# Mutating a nanobody against the flagellar protein FliT

The target is the flagellar protein FliT from a Rhodocyclaceae bacterium, and the binder is a nanobody.

Target sequence: MSAPAAVTQHYTQLAEQLEALAEASAQGDLERMQTLQSAHEATLQRIQRTPTATPSPQLATLIRRALDAIGAAAPHIERLQRDAQEEMAGARNQRKVSQSYR

Starting design: QVKLQESGGGLVQPGGSLRLSCASSVPISTFLLAGWYRQAPGKQRELVAGISIDGVTYYADSVKGRFTISRDDAKNTVFLQMNSLTTEDTAVYYCNAYYFTRSGASTYWGQGTQVTVSS

The two are predicted to dock like this:
Amino acid sequence: MSAPAAVTQHYTQLAEQLEALAEASAQGDLERMQTLQSAHEATLQRIQRTPTATPSPQLATLIRRALDAIGAAAPHIERLQRDAQEEMAGARNQRKVSQSYR
Amino acid sequence: QVKLQESGGGLVQPGGSLRLSCASSVPISTFLLAGWYRQAPGKQRELVAGISIDGVTYYADSVKGRFTISRDDAKNTVFLQMNSLTTEDTAVYYCNAYYFTRSGASTYWGQGTQVTVSS
Repeated sequence: MSAPAAVTQHYTQLAEQLEALAEASAQGDLERMQTLQSAHEATLQRIQRTPTATPSPQLATLIRRALDAIGAAAPHIERLQRDAQEEMAGARNQRKVSQSYR
Repeated sequence: QVKLQESGGGLVQPGGSLRLSCASSVPISTFLLAGWYRQAPGKQRELVAGISIDGVTYYADSVKGRFTISRDDAKNTVFLQMNSLTTEDTAVYYCNAYYFTRSGASTYWGQGTQVTVSS
């Protein structure tokens, strides 16, 4: 596989994995999010090891897909991270009574 | 913890320019993707521009030719140069980075900077 085709394949994998992450995060499926994390790691390492990408309309579209997926996932990931941090802070600090309806 | 801070927003007249900065507390050489998003009142957050670690860029059609995303690894900053602004560009602008760690991939968002285009 040529270097330009390999770069395109790696970014395609990244976009697909981030789209799956957005779905899992919206559902709160933490187990699936963890499974996707290993696949992300391998794809990112392949991108880092592949030499300079040549600009193309195909790569620009794939960057858009990946960033759209990140944007879609982000509110859910931020909420999950905030909830975990508040649980740790709530154990040590005073909190509003907002936890009464959990 | 990674911290992103947007700056450079403000009030500008139509046709004007602004340069937004997204400063990072860690080296941006670890950021595989970075993007600028915007959210106008009552609307969904939308992707405006993106850049990969390899310098591959994307621009939304509504800003293509007017906005330029860039990164400066020495300054740990991602920039968005915005030219020929219109009232349709009024929004809170957020930067985001997607980065690789040994424990997996993570995202970070800044708190946003307001851009207001009005006469």

Residues are numbered sequentially along each chain, not by an antibody scheme. Every structure and binding outcome here is a computer prediction, not a measurement.

The starting design lies across FliT's helices. In CDR1, L32 touches the target's L44 and L33 touches its L67. In CDR2, S52 hydrogen-bonds to the target's Y11, while V56 and Y58 cover its L59, I63 and R64. CDR3 sets Y98 against the target's L18, H40, L44 and I70, and F100 against its E41, L44 and Q45. Framework residues Y37, L47 and W109 also take part.

Each design is made from the best one so far, called the template, and compared with it.

## L to W at position 32, I to T at position 53

Predicted affinity for the W32/T53 variant stays about the same. W32 keeps the contact with the target's L44 and reaches its Q48, which T53 no longer brushes. Elsewhere, the binder's L33 and Y37 stop packing against the target's L67, so gains and losses may cancel. The template is unchanged.

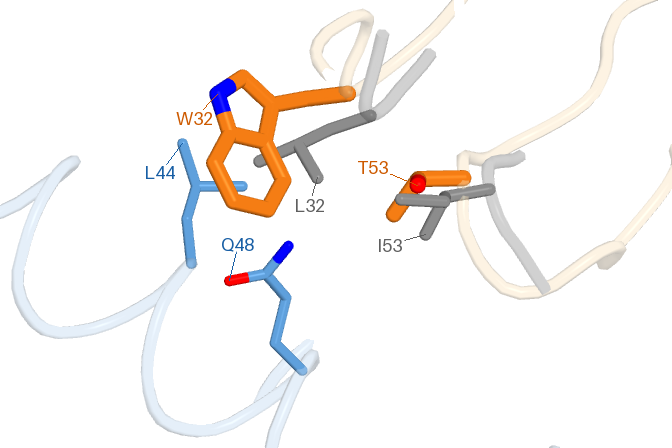
L to W at position 32 and I to T at position 53 near the target's L44 and Q48, with old side chains gray, new ones orange and target residues blue. Dashes in these pictures mark polar contacts in a single prediction; the description keeps to bonds found in a majority of the models.

## A to L at position 34, T to S at position 101

For L34 with S101, the model expects binding to hold. L34 only grazes the target's L67, as alanine did, and S101 gives up a faint touch on its E41. Both positions look peripheral, though other contacts reshuffle. Neither mutation is kept.

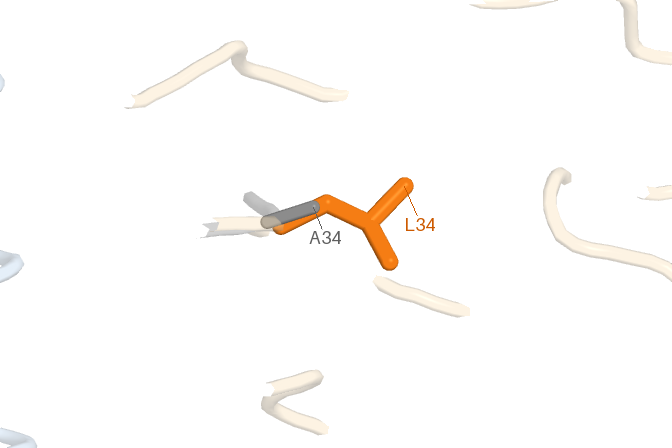
A to L at position 34, with no target residue close enough to be drawn.

## L to Y at position 32, L to D at 33, F to L at 100

With Y32, D33 and L100, predicted association is strongly disfavored relative to the template, and no reliable pose emerges. All three original residues packed against FliT. A charged aspartate facing the target's greasy L67 is a plausible culprit, but is not tested alone.

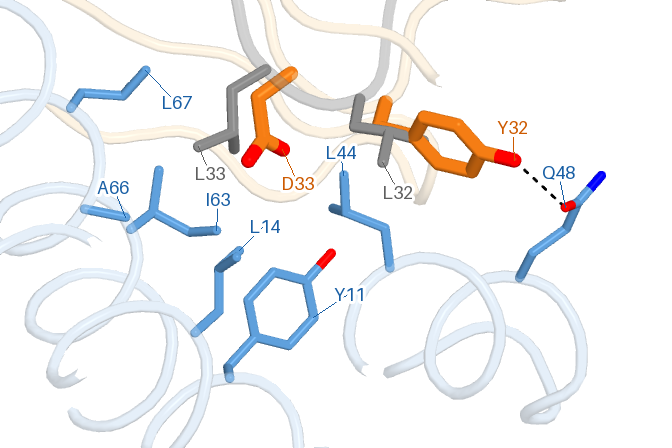
L to D at position 33 and L to Y at position 32, with target residues including L44, Q48 and L67.

## G to F at position 35, T to Y at position 101

Modelling F35 with Y101 suggests far poorer binding, and the binder cannot be placed with confidence. The binder's G35 sat just within reach of the target's L67, and T101 of its E41. Either new ring may be too big for its space.

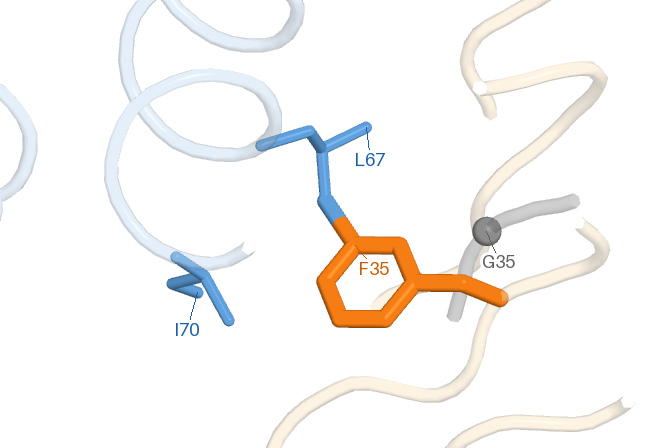
G to F at position 35, beside the target's L67 and I70.

## G to S at position 50, F to N at position 100

If the binder acquires S50 and N100, the complex is expected to be much less stable, with no convincing pose. Asparagine is a small, polar substitute for a ring that covered the target's L44. Serine may also crowd the spot where glycine skimmed the target's L67.

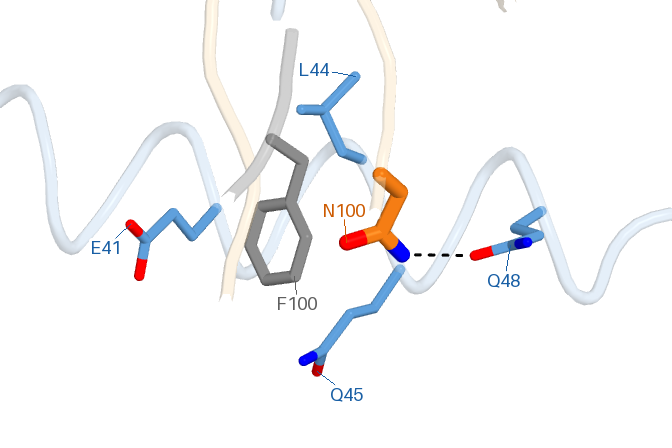
F to N at position 100, with the target's E41, L44, Q45 and Q48.

## D to I at position 54, Y to W at 98, T to K at 107

The I54/W98/K107 variant is predicted to bind far more weakly than the template, and its placement is uncertain. Tryptophan may overfill the site of the binder's Y98, lysine brings a charge toward the target's I70, and isoleucine removes a polar group near its Y11. Any could be responsible.

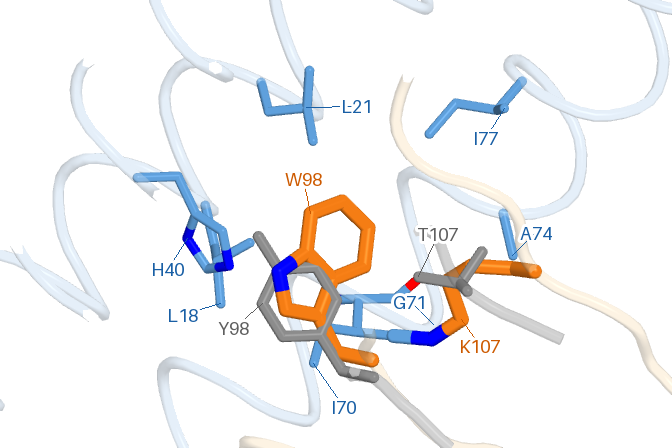
Y to W at position 98 and T to K at position 107, with target residues including L18, H40 and I70.

## S to P at position 52, V to A at position 56

Predicted affinity for the P52/A56 variant drops steeply, leaving no trustworthy pose. Proline lacks the hydroxyl serine can offer the target's Y11 and may distort CDR2. Alanine has less surface than valine to lay on the target's L59 and I63.

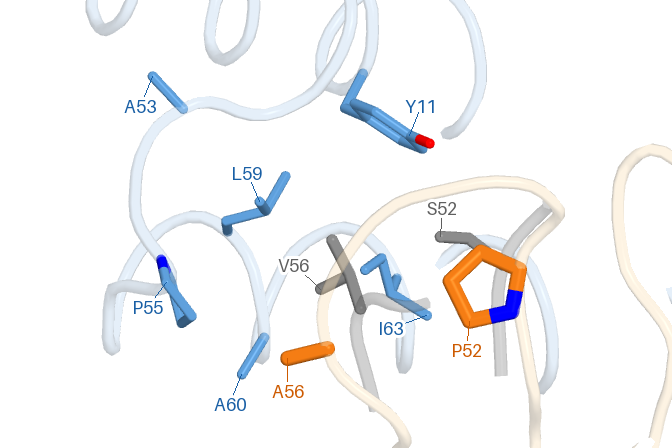
V to A at position 56 and S to P at position 52, with target residues including Y11, L59 and I63.

## S to M at position 52, I to Q at position 53

For M52 with Q53, the model expects binding to fall. M52 rests on the target's Y11 and I63 but loses the hydrogen bond to Y11. Q53 gains one to the target's Q48, apparently without making up the difference. The starting design remains the template.

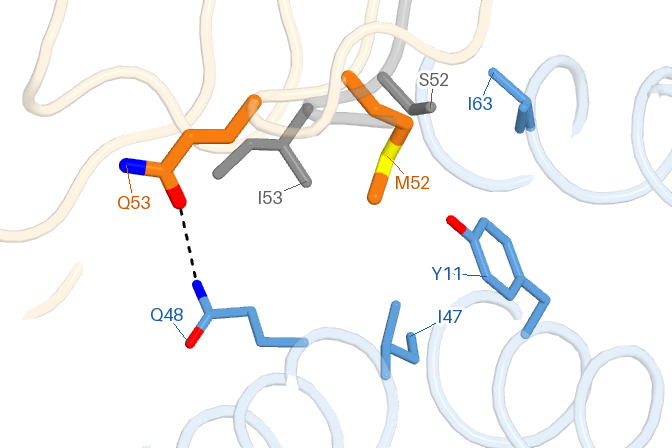
S to M at position 52 and I to Q at position 53, with the target's Y11, I47, Q48 and I63.

## G to D at position 50, D to N at 54, Y to T at 58

For the binder carrying D50, N54 and T58, predicted association is heavily disfavored, and the model settles on no pose. D50 would put a charge near the target's L67, and T58 removes the ring that lay on its I63 and R64. These could mask any effect of N54, a milder change near the target's Y11.

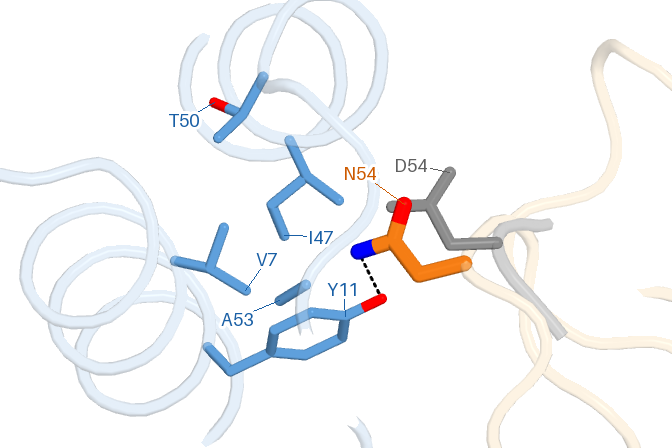
D to N at position 54, with target residues including Y11, T50 and A53.

## G to Y at position 50, Y to F at 58, S to R at 103

Modelling Y50, F58 and R103 points to much poorer binding, with no dependable pose. F58 keeps its ring, and the binder's S103 had only brushed the target's Q37 and E41. Position 50 is the common thread with two earlier losses, hinting that only glycine fits there, though it never changes alone.

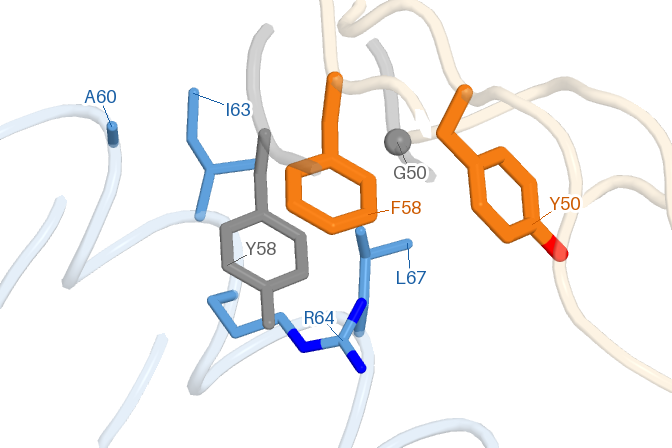
Y to F at position 58 and G to Y at position 50, with the target's A60, I63, R64 and L67.

## D to N at position 54, V to I at position 56

Assuming the binder acquires N54 and I56, the modelled complex is more stable. Where aspartate hardly touched FliT, N54 hydrogen-bonds to the target's Y11 and the backbone of its T50. An amide can donate hydrogen bonds, which a charged carboxylate cannot. I56, one carbon larger than valine, keeps the target's L59 and I63 and adds Y11.

The binder's Y37 loses its packing on the target's L67, but the pair wins overall and becomes the template.

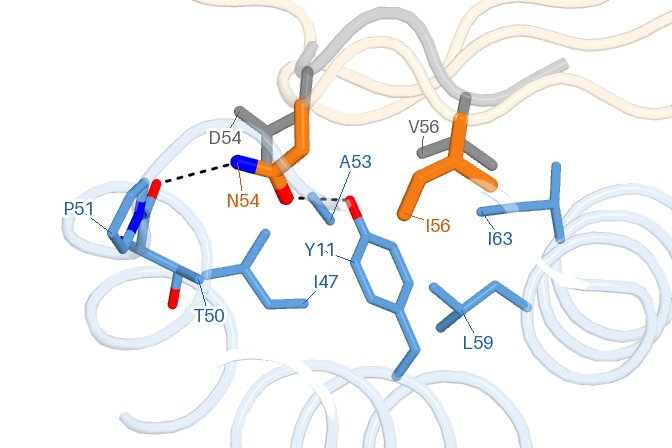
V to I at position 56 and D to N at position 54, with target residues including Y11, T50, L59 and I63.

## L to F at position 33, N to Y at position 54

The F33/Y54 variant is expected to bind far more weakly than the new template, and finds no credible pose. Tyrosine removes the amide that bonded to the target's Y11 and T50. Phenylalanine may be too bulky where leucine fitted against its I63 and L67.

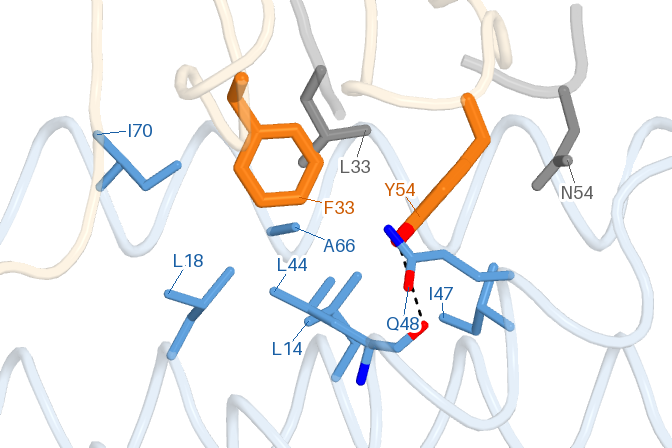
L to F at position 33 and N to Y at position 54, with target residues including L14, L44, I47 and I70.

## L to N at position 32, F to L at 100, S to R at 106

Predicted affinity for the N32/L100/R106 variant goes up. The binder's L32 offered only packing, on the target's L44 and I47. N32 still touches L44 and hydrogen-bonds both to its backbone and to Q48, which suggests this edge welcomes a small polar group.

L100 retains the target's E41 and L44 and picks up Q45, while the binder's Y37 packs on L67 again. R106, like serine before it, makes no lasting contact. The credit cannot be divided, and all three mutations enter the template.

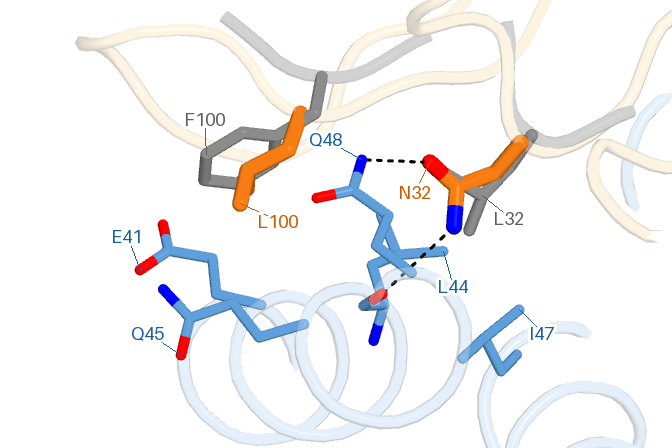
L to N at position 32 and F to L at position 100, with the target's E41, L44, Q45, I47 and Q48.

## A to M at position 34, T to G at 101, A to S at 105

For M34, G101 and S105, the model expects binding to fall sharply. None of the original residues touched FliT more than lightly, yet the pose shifts. S105 ends up near the target's I77 and Q81, and the binder's N32 loses its hydrogen bonds. The contacts do not reveal which mutation causes the move.

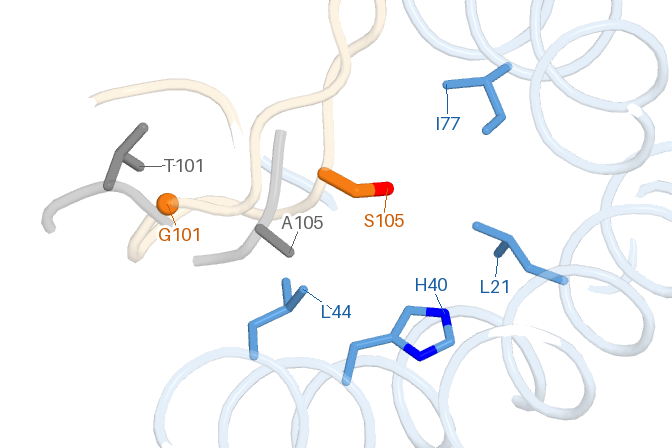
A to S at position 105 and T to G at position 101, with the target's L21, H40, L44 and I77.

## T to I at position 57, N to K at 96, Y to V at 98

With I57, K96 and V98, predicted association is strongly disfavored relative to the template. Binder positions 57 and 96 stay marginal, so V98 is the likeliest cause. Tyrosine spanned the target's L18, L44 and I70 and hydrogen-bonded to its H40, whereas valine reaches only I70. The binder's N32 also loses its bond to Q48.

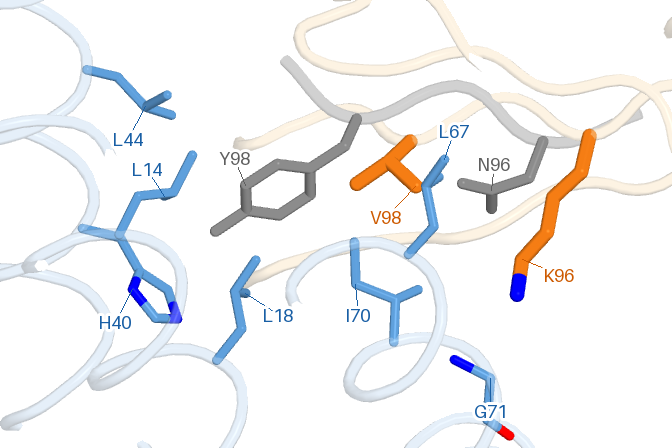
Y to V at position 98 and N to K at position 96, with target residues including L18, H40, L44 and I70.

## I to V at position 53, I to R at 56, Y to F at 58

Modelling V53, R56 and F58 suggests much poorer binding, without a firm pose. V53 and F58 are conservative changes. Arginine seems the harder fit, bringing a long, charged chain to the largely nonpolar patch of the target's Y11, A53, L59 and I63.

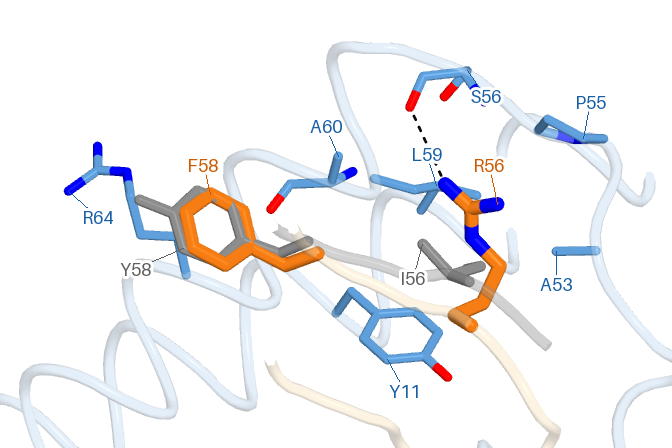
I to R at position 56 and Y to F at position 58, with target residues including Y11, A53, L59 and R64.

## N to L at position 32, L to Y at position 33

If the binder takes on L32 and Y33, the complex is predicted to be far less stable. Y33 extends beyond the target's I63 and L67 to its Y11, L14, A66 and I70. But L32 gives up asparagine's hydrogen bonds, and CDR3 loses some packing on the target's L44 and Q45. The larger ring may be displacing its neighbors.

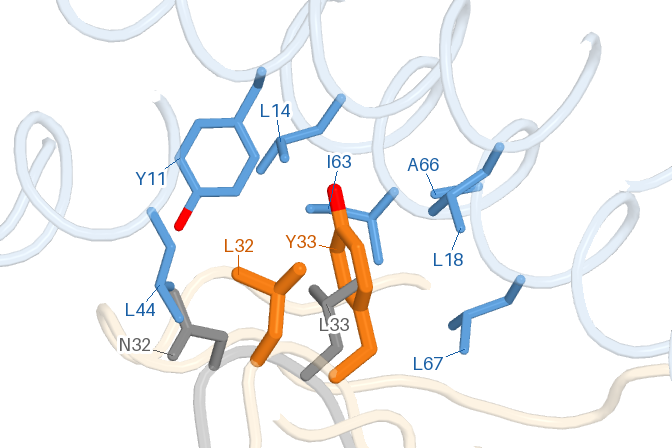
L to Y at position 33 and N to L at position 32, with target residues including Y11, L14, L44 and L67.

## I to G at position 53, I to Q at 56, R to K at 106

The G53/Q56/K106 variant is expected to bind more weakly than the template. Q56 hydrogen-bonds to the backbone of the target's S56 but leaves its Y11 and A53. G53 barely reaches FliT, and K106 makes no stable contact. The binder also loses the bonds from S52 to Y11 and from N32 to the L44 backbone, perhaps because CDR2 sits differently.

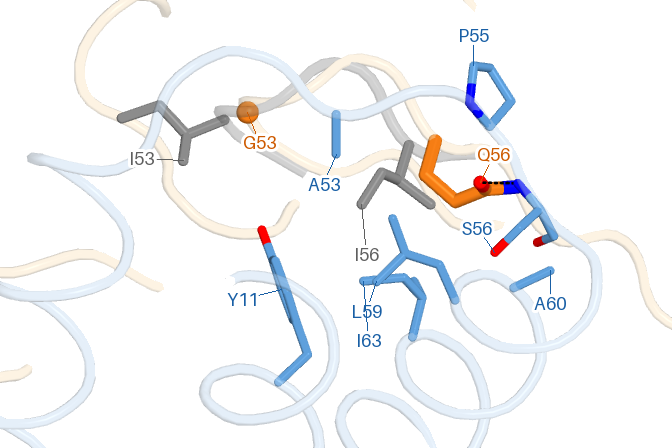
I to Q at position 56 and I to G at position 53, with target residues including Y11, S56, L59 and I63.

## The resulting design

The best design carries L to N at position 32, D to N at 54, V to I at 56, F to L at 100 and S to R at 106. Its predicted binding is far better than the starting design's, though confidence in the interface is only moderate.

Final sequence: QVKLQESGGGLVQPGGSLRLSCASSVPISTFNLAGWYRQAPGKQRELVAGISINGITYYADSVKGRFTISRDDAKNTVFLQMNSLTTEDTAVYYCNAYYLTRSGARTYWGQGTQVTVSS

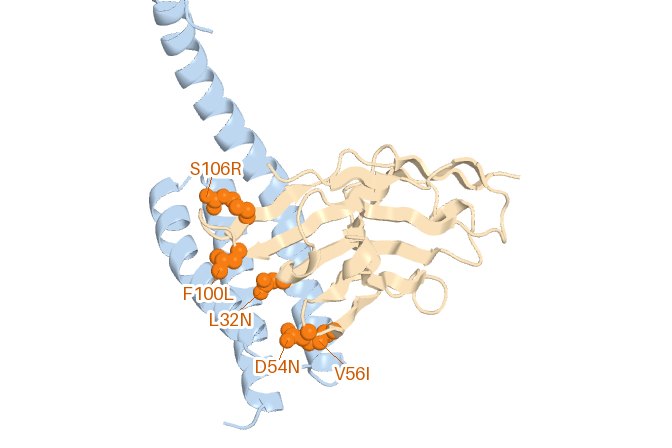
The whole final complex, with the target pale blue, the binder pale orange and side chains that differ from the start as orange spheres.

## What FliT wants from a binder

The predictions favor moderately sized nonpolar side chains on FliT's helices: binder L33 against I63 and L67, I56 against Y11, L59 and I63, and L100 against L44. They also favor keeping binder Y98, which bridges L18, L44 and I70 while bonding to H40, and Y58 over I63 and R64. The framework's Y37, L47 and W109 complete the contact surface.

Around that core, small neutral hydrogen-bonding groups fare best. Binder S52 and N54 engage the target's Y11, N54 also reaches its T50 backbone, and N32 engages Q48 and the L44 backbone.

The modelled losses argue against charges at binder positions 33, 50 and 56, rings at 33, replacing the glycines at 35 and 50, and resizing Y98. Because mutations always came in groups, these are inferences about individual positions. Extra contacts are not enough in themselves, as several designs gain them while losing established hydrogen bonds and are predicted to bind less well.